# Designing a minibinder for a bacterial four helix bundle protein

Target sequence: MKDFRDLKVWQKAVEFFETVVLDLEQFPKTEVVRIISGQVLRSASSISANIAEGYGRHKGAEYIHYLHIARGSTNESIDRYEKLKRLGYIDKKTFIDREGSLEEIRAMLTRMINRISE

Starting binder: MSDDEDLRERARRALERLEKSGDPDSRRLRIALRFLKFFLSNGDVQKDPFLRKHAQRYVAMVENLDDNGGDDDGDDAFAAAD

Predicted starting complex, target first:
Amino acid sequence: MKDFRDLKVWQKAVEFFETVVLDLEQFPKTEVVRIISGQVLRSASSISANIAEGYGRHKGAEYIHYLHIARGSTNESIDRYEKLKRLGYIDKKTFIDREGSLEEIRAMLTRMINRISE
Amino acid sequence: MSDDEDLRERARRALERLEKSGDPDSRRLRIALRFLKFFLSNGDVQKDPFLRKHAQRYVAMVENLDDNGGDDDGDDAFAAAD
């Protein structure tokens, strides 16, 4: 039986969430950072959660719906990391690395949506 | 009494255990420690359904350490990636 944990995109989404948790170690403990950190943790968690939820539905349209939500959460995560960069909490090199990971996830989700829609 | 209060208390106990054992060598235990610390300090995070699921996973992982506590080099207990 196939399991959502076998999906490469799910594995990458979980790894990204873990990377966010580790990035929190480096941030100052201010109210602005606390708010943004909560927002990015929520959006990062939503990526893998919606991939798993869609996988359990077994219907093409419902599966695609959850994959669209996951892709939207991927874009939200990019937005939050852009803000962290502009506020000076991560450097450009770190942002490019995190954005690259999220862009890979987004590309995988787009391919999955296109295949199921066919 | 509530399920919310139960998870928060379990998370507090799990964090205390991780901090008392010193720095965790396992990447997974270090992630659990950092996440639970942030989770307990942020009320909005405590209410988010996705983040509560992560907290439950990390708490369960720490609670299960006692079942393997007799095996000193049992670092593969969490190694499902390979």
């Amino acid at each position: 039986m196939k399991d959502f944990r076998d999906l490469k995109v799910w594995q990458k989404a979980v790894e990204f969430f873990e990377t966010v948790v580790l990035d929190l170690e480096q941030f100052p403990k201010t109210e602005v950072v606390r708010i943004i950190s909560g927002q990015v943790l929520r959006s990062a968690s939503s990526i893998s959660a919606n991939i798993a939820e869609g996988y359990g539905r077994h219907k093409g349209a419902e599966y695609i719906h959850y994959l669209h939500i996951a892709r939207g959460s991927t874009n939200e995560s990019i937005d939050r990391y852009e803000k962290l960069k502009r506020l000076g909490y991560i450097d450009k090199k770190t942002f490019i690395d995190r954005e690259g990971s999220l862009e890979e996830i987004r590309a995988m989700l787009t391919r999955m949506i296109n295949r199921i829609s066919e | 009494m509530s399920d919310d209060e139960d998870l928060r208390e379990r998370a507090r106990r799990a964090l205390e255990r991780l901090e008392k054992s010193g720095d965790p060598d396992s990447r997974r235990l270090r992630i659990a420690l950092r996440f639970l610390k942030f989770f307990l300090s942020n009320g909005d995070v405590q209410k988010d359904p996705f983040l509560r699921k992560h907290a439950q996973r990390y708490v369960a992982m720490v609670e299960n350490l006692d079942d393997n506590g007799g095996d000193d080099d049992g670092d593969d207990a969490f190694a499902a990636a390979d």

All structures and binding effects here come from computation, not measurement.

## Step 1: D44F/L51W

The binder's Asp44 grazes target Arg42, while Leu51, in helix 4, rests against target Phe17, Leu41 and Arg42. Is D44F/L51W predicted to help or harm binding?

It harms it greatly, leaving no reliable pose. Tryptophan may crowd leucine's site, though either change could be responsible.

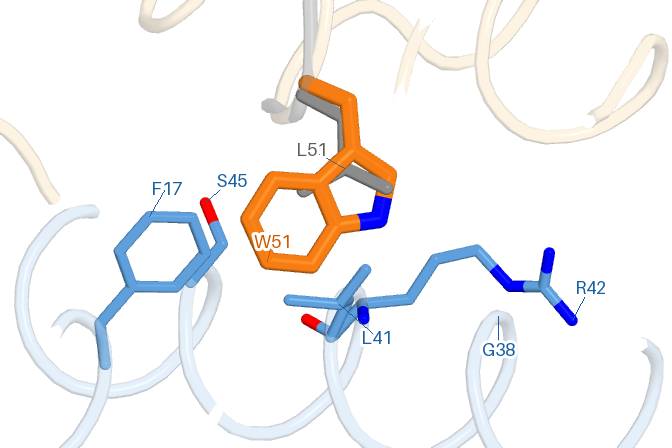
L51W overlaid on the earlier pose near target Phe17, Leu41 and Arg42, with the old side chain gray, the new orange and target residues blue. Throughout, dashed lines are the polar contacts of just the one model drawn; the text goes by what most predictions agree on, which may be fewer bonds.

## Step 2: R34L

Binder Arg34, in helix 2, lies against target Val21 and Glu25. Is R34L tolerated without loss of predicted affinity?

Yes, and affinity even improves. Leucine meets target Leu22 and Glu25, probably suiting this partly hydrophobic patch better, and binder Asp48 gains a salt bridge to target Arg42. This variant becomes the parent sequence.

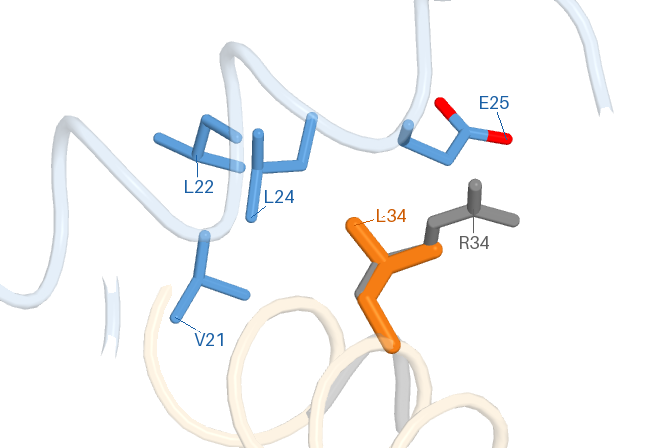
R34L beside target Val21, Leu22 and Glu25.

## Step 3: V45Y

Binder Val45, in helix 3, just brushes target Gly38. True or false: V45Y would outperform the parent sequence in modelled binding.

False, it falls far short. Tyrosine presses on Gly38, and contacts shift elsewhere, with binder Phe35 losing target Val21 and Leu51 losing target Phe17. The larger ring may disturb the fit.

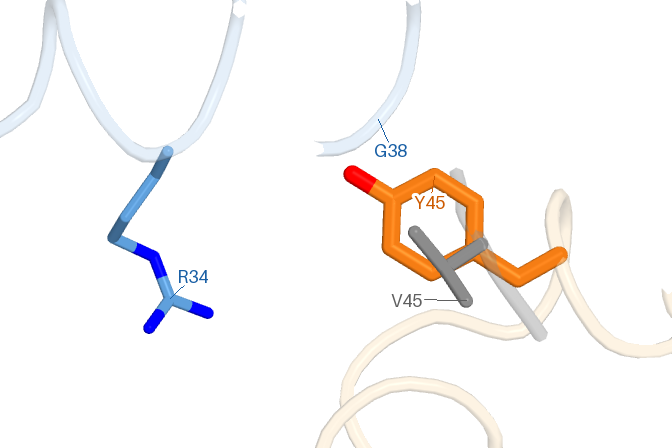
V45Y beside target Arg34 and Gly38.

## Step 4: F35H/D48Y

Binder Phe35 covers target Phe17 and Val21, and the loop residue Asp48 pairs with target Arg42. Does F35H/D48Y make the predicted association less stable?

Yes, much less, and no dependable pose emerges. A polar ring on a hydrophobic patch is a plausible cause, though Tyr48 may contribute.

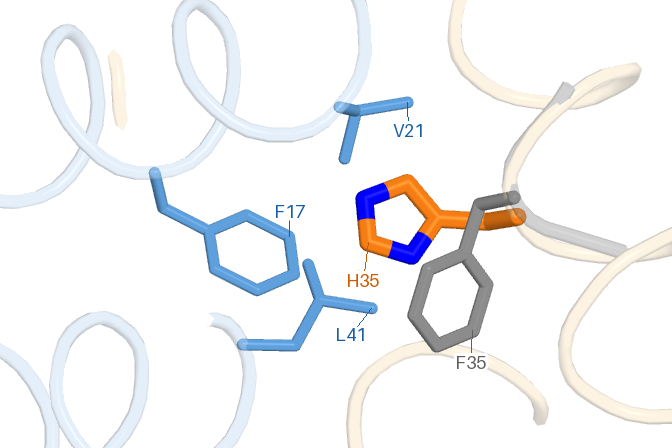
F35H overlaid on the earlier pose near target Phe17, Val21 and Leu41.

## Step 5: A79L

Binder Ala79, in helix 5, touches target Arg5. Does A79L help or harm computed binding?

Neither, really. Leucine finds no lasting contact, suggesting that this position contributes little. The parent sequence stays.

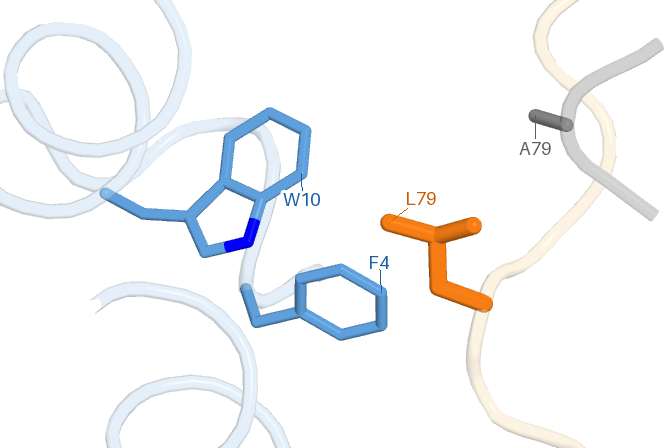
A79L near target Phe4 and Trp10, with the old binder overlaid on the new pose.

## Step 6: L51Y

Binder Leu51 sits against target Phe17 and Leu41. Can it become tyrosine without losing predicted affinity?

No, affinity is lost. The pose shifts, and tyrosine instead contacts target Gly38, hydrogen bonding to its backbone. That bond apparently cannot replace leucine's hydrophobic fit.

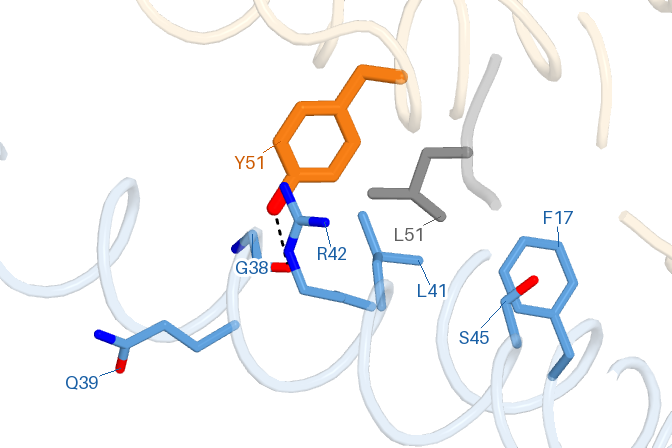
L51Y among target Phe17, Gly38, Leu41 and Arg42.

## Step 7: I31N/L34H

On helix 2, binder Ile31 touches target Glu18, Val21 and Leu22, and Leu34 touches target Leu22 and Glu25. True or false: I31N/L34H is expected to outbind the parent sequence.

False, it does far worse, with no credible pose. Two polar side chains probably cover Val21 and Leu22 poorly.

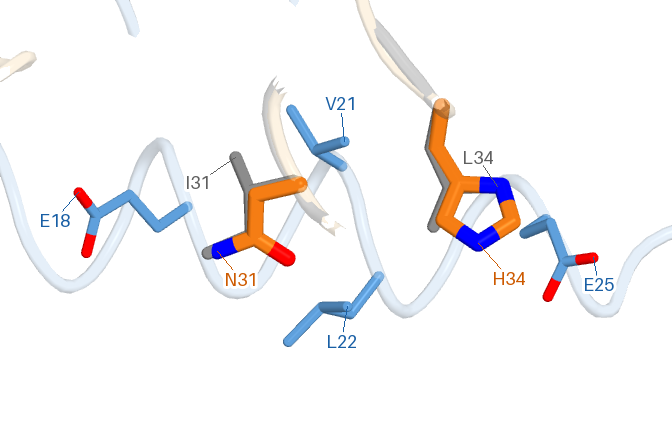
I31N/L34H overlaid on the earlier pose near target Glu18, Val21, Leu22 and Glu25.

## Step 8: L34N/F38L

Binder Leu34 meets target Leu22 and Glu25, while Phe38 lies across target Ser37, Gly38 and Leu41. Does L34N/F38L destabilize the modelled complex?

Yes, it becomes less stable. Asn34 keeps only Glu25, and Leu38 touches target Leu24 instead of the ring's partners. Lost hydrophobic coverage at either position could explain this.

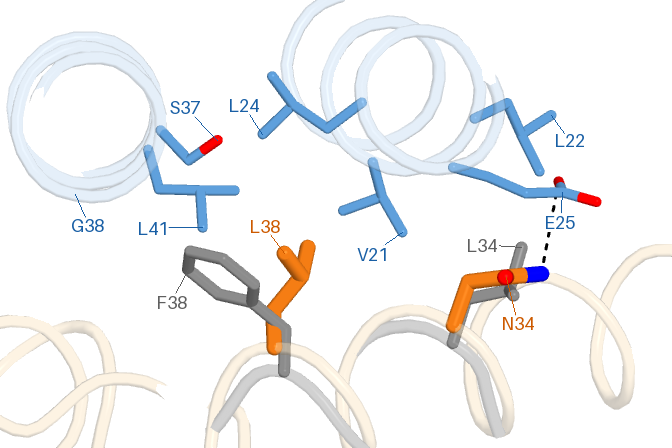
L34N/F38L near target Leu22, Leu24, Glu25 and Leu41.

## Step 9: R30S/D44E

Binder Arg30 leans on target Leu22 and forms a salt bridge with Glu25, while binder Asp44 has no stable partner. Should R30S/D44E help or harm predicted binding?

It harms it severely. Ser30 loses both contacts, and Glu44 only skims target Arg42. Losing arginine's reach and charge is the likelier cause, though it is not tested alone.

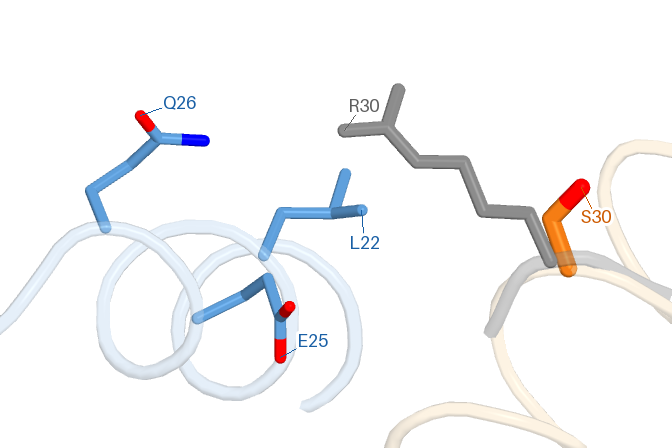
R30S near target Leu22 and Glu25.

## Step 10: F50W/L51T

Binder Phe50 rests on target Ser46 and Ala49, and Leu51 on target Phe17 and Leu41. Does predicted affinity survive F50W/L51T?

No, it drops sharply, and the pose becomes uncertain. Threonine may be too small and polar for leucine's site, or tryptophan too bulky next door.

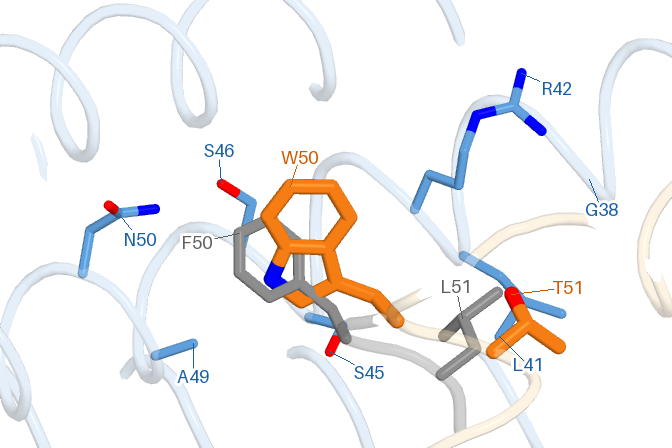
F50W/L51T near target Leu41, Ser45, Ser46 and Ala49.

## Step 11: F38S

Binder Phe38 spans target Ser37, Gly38 and Leu41. True or false: F38S would beat the parent sequence in computed binding.

False, by a wide margin. Serine scarcely reaches Leu41. Glycine has no side chain, so the target probably offers a hollow here that the ring fills.

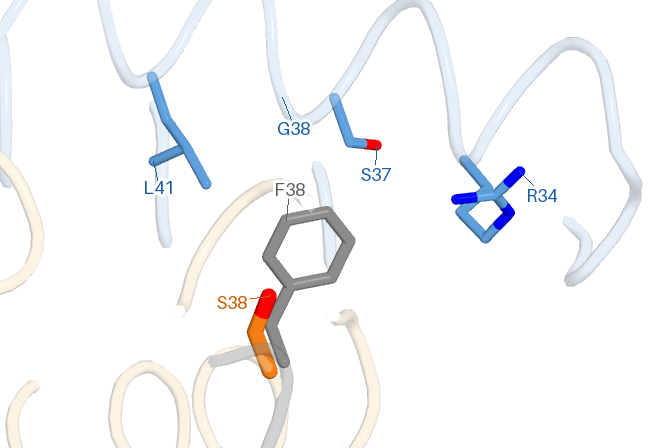
F38S facing target Ser37, Gly38 and Leu41.

## Step 12: R27H/D48E

Binder Arg27 and Asp48 form salt bridges with target Glu18 and Arg42, respectively. Does R27H/D48E weaken the predicted association?

Yes, it does. Glu48 preserves its bridge, whereas His27 offers Glu18 only a hydrogen bond. That points to the lost positive charge, without proving it.

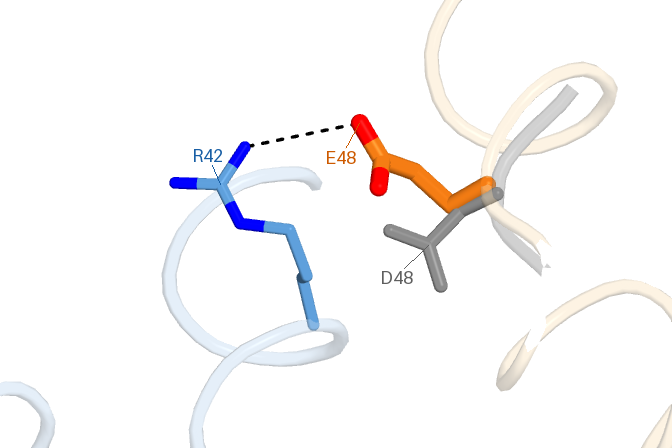
D48E beside target Arg42.

## Step 13: R27Q/Y58R

Binder Arg27 pairs with target Glu18, and Tyr58, in helix 4, lightly touches target Phe17 and Glu18. Is R27Q/Y58R expected to help or harm binding?

It harms it badly, and no convincing pose remains. Neutral glutamine cannot make the salt bridge, and arginine may suit Phe17 less than a ring does.

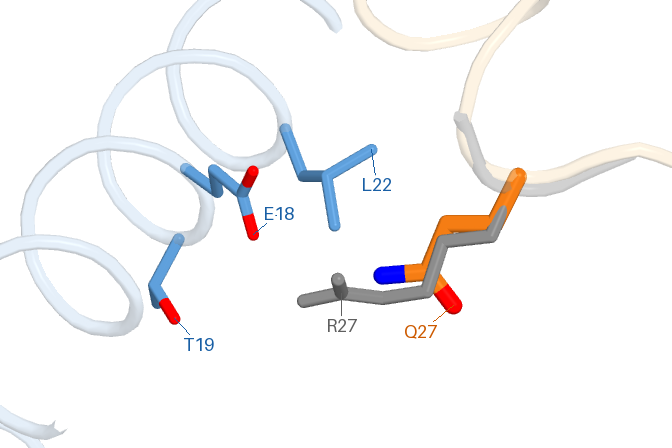
R27Q near target Glu18, Thr19 and Leu22.

## Step 14: D48Q

Binder Asp48 both rests against target Arg42 and pairs with its charge. Is D48Q tolerated without loss of modelled affinity?

Yes, affinity is essentially unchanged. Glutamine still touches Arg42, but the salt bridge goes, as does binder His54's hydrogen bond to target Ser45. Neither seems essential. The parent sequence is retained.

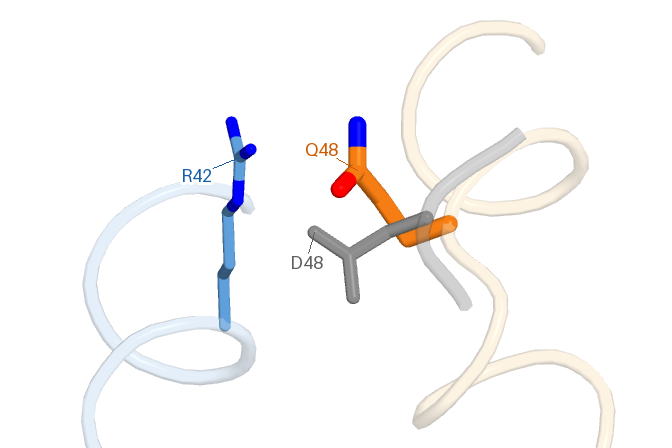
D48Q beside target Arg42.

## Step 15: L34W/L51I

Binder Leu34 contacts target Leu22 and Glu25, and Leu51 contacts target Phe17 and Leu41. True or false: L34W/L51I would outperform the parent sequence in predicted binding.

False, the two roughly tie. Trp34 reaches target Val21, Leu24, Glu25 and Leu41, but Ile51 trades Phe17 for Arg42, and binder Phe35 loses Val21. Gains and losses may cancel, and neither change is kept.

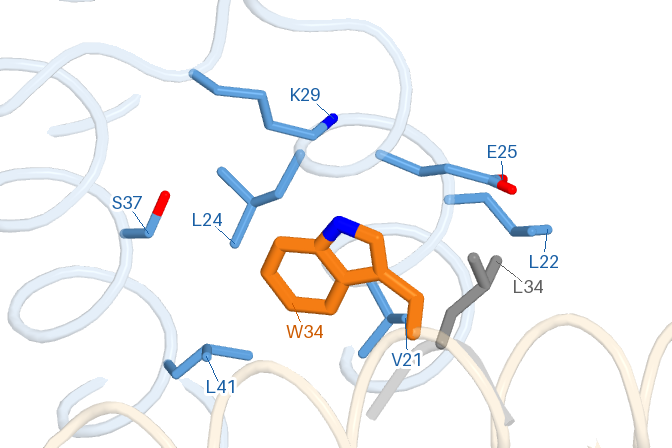
L34W near target Val21, Leu24, Glu25 and Leu41.

## Step 16: R27L/I31T

Binder Arg27 bridges to target Glu18, while Ile31 covers target Glu18, Val21 and Leu22. Does R27L/I31T make the computed association less stable?

Yes, far less, with no trustworthy pose. Removing the charge or placing a hydroxyl by the hydrophobic patch could each be to blame.

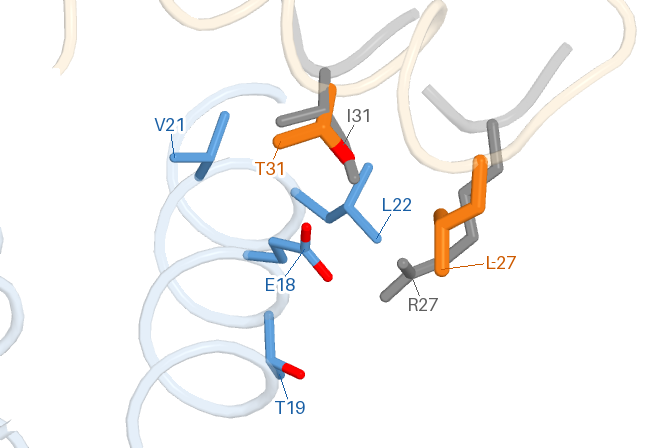
R27L/I31T near target Glu18, Val21 and Leu22.

## Step 17: S41N/H54Y

Binder Ser41 grazes target Arg34, while His54, in helix 4, touches target Phe17 and hydrogen bonds to Ser45. Does S41N/H54Y help or harm predicted binding?

It helps. Tyr54 lies against both Phe17 and Ser45, and binder Phe50 also gains Ser45. Asn41 makes no persistent contact, so the larger ring is the likelier contributor, though it is not isolated. Both changes enter the parent sequence.

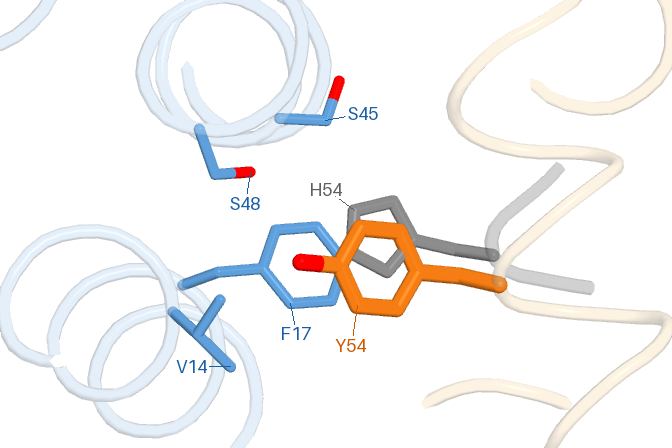
H54Y among target Val14, Phe17, Ser45 and Ser48.

## Step 18: I31A/F50A

Binder Ile31 touches target Glu18, Val21 and Leu22, and Phe50 touches target Ser45, Ser46 and Ala49. Is I31A/F50A tolerated without loss of predicted affinity?

Yes, and affinity improves. Ala31 keeps Glu18 and Val21, and Ala50 keeps Ser45. Binder Arg27 now hydrogen bonds to target Thr19 and meets Leu22, while binder Arg28 reaches Glu18. Smaller side chains may let the helices settle better, although their separate effects are unknown. Both changes are kept.

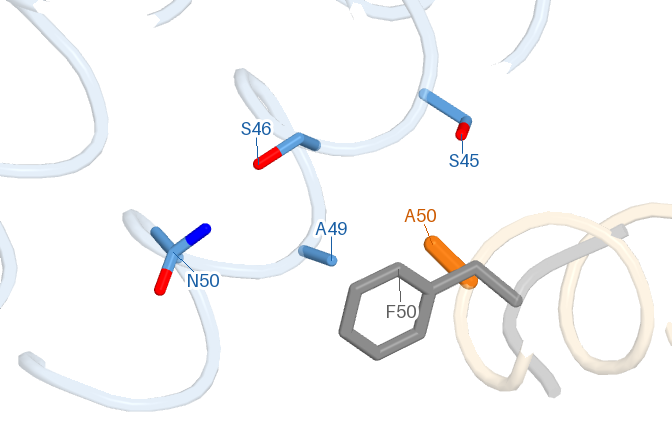
F50A near target Ser45, Ser46 and Ala49.

## The final design

The best design carries I31A/R34L/S41N/F50A/H54Y. It has a confidently modelled interface and is predicted to bind far better than the starting binder.

Final sequence: MSDDEDLRERARRALERLEKSGDPDSRRLRAALLFLKFFLNNGDVQKDPALRKYAQRYVAMVENLDDNGGDDDGDDAFAAAD

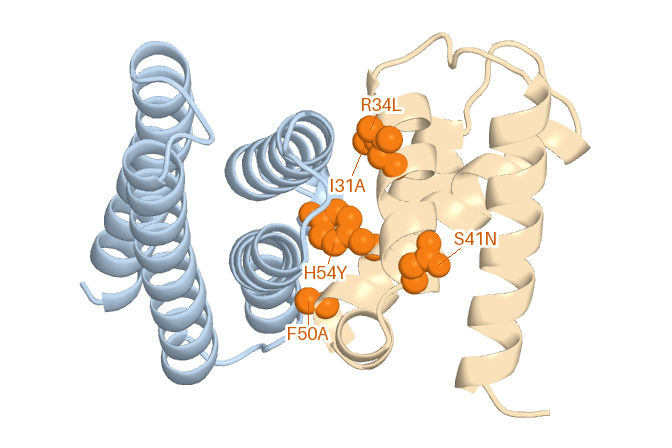
The final complex, with the target pale blue, the binder pale orange and side chains that differ from the start as orange spheres.

## What this target wants

The predictions favor hydrophobic coverage of target Phe17, Val21 and Leu41 by binder helices 2 and 4. The clearest preferences are phenylalanine at binder position 38, over target Gly38, and leucine rather than tyrosine at 51 or arginine at 34. Paired changes also support Phe35, Tyr54 and small alanines at 31 and 50.

Along the edge, they favor binder arginines near the target's acidic Glu18 and Glu25. Every variant replacing Arg27 or Arg30 fares worse, although each carries a second change, and binder Arg28 supplies the final salt bridge to Glu18. Binder positions 48 and 79 appear more forgiving.

The modelled results argue against polar side chains at binder positions 31, 34, 35 and 38, and against bulky rings at 45 and 51.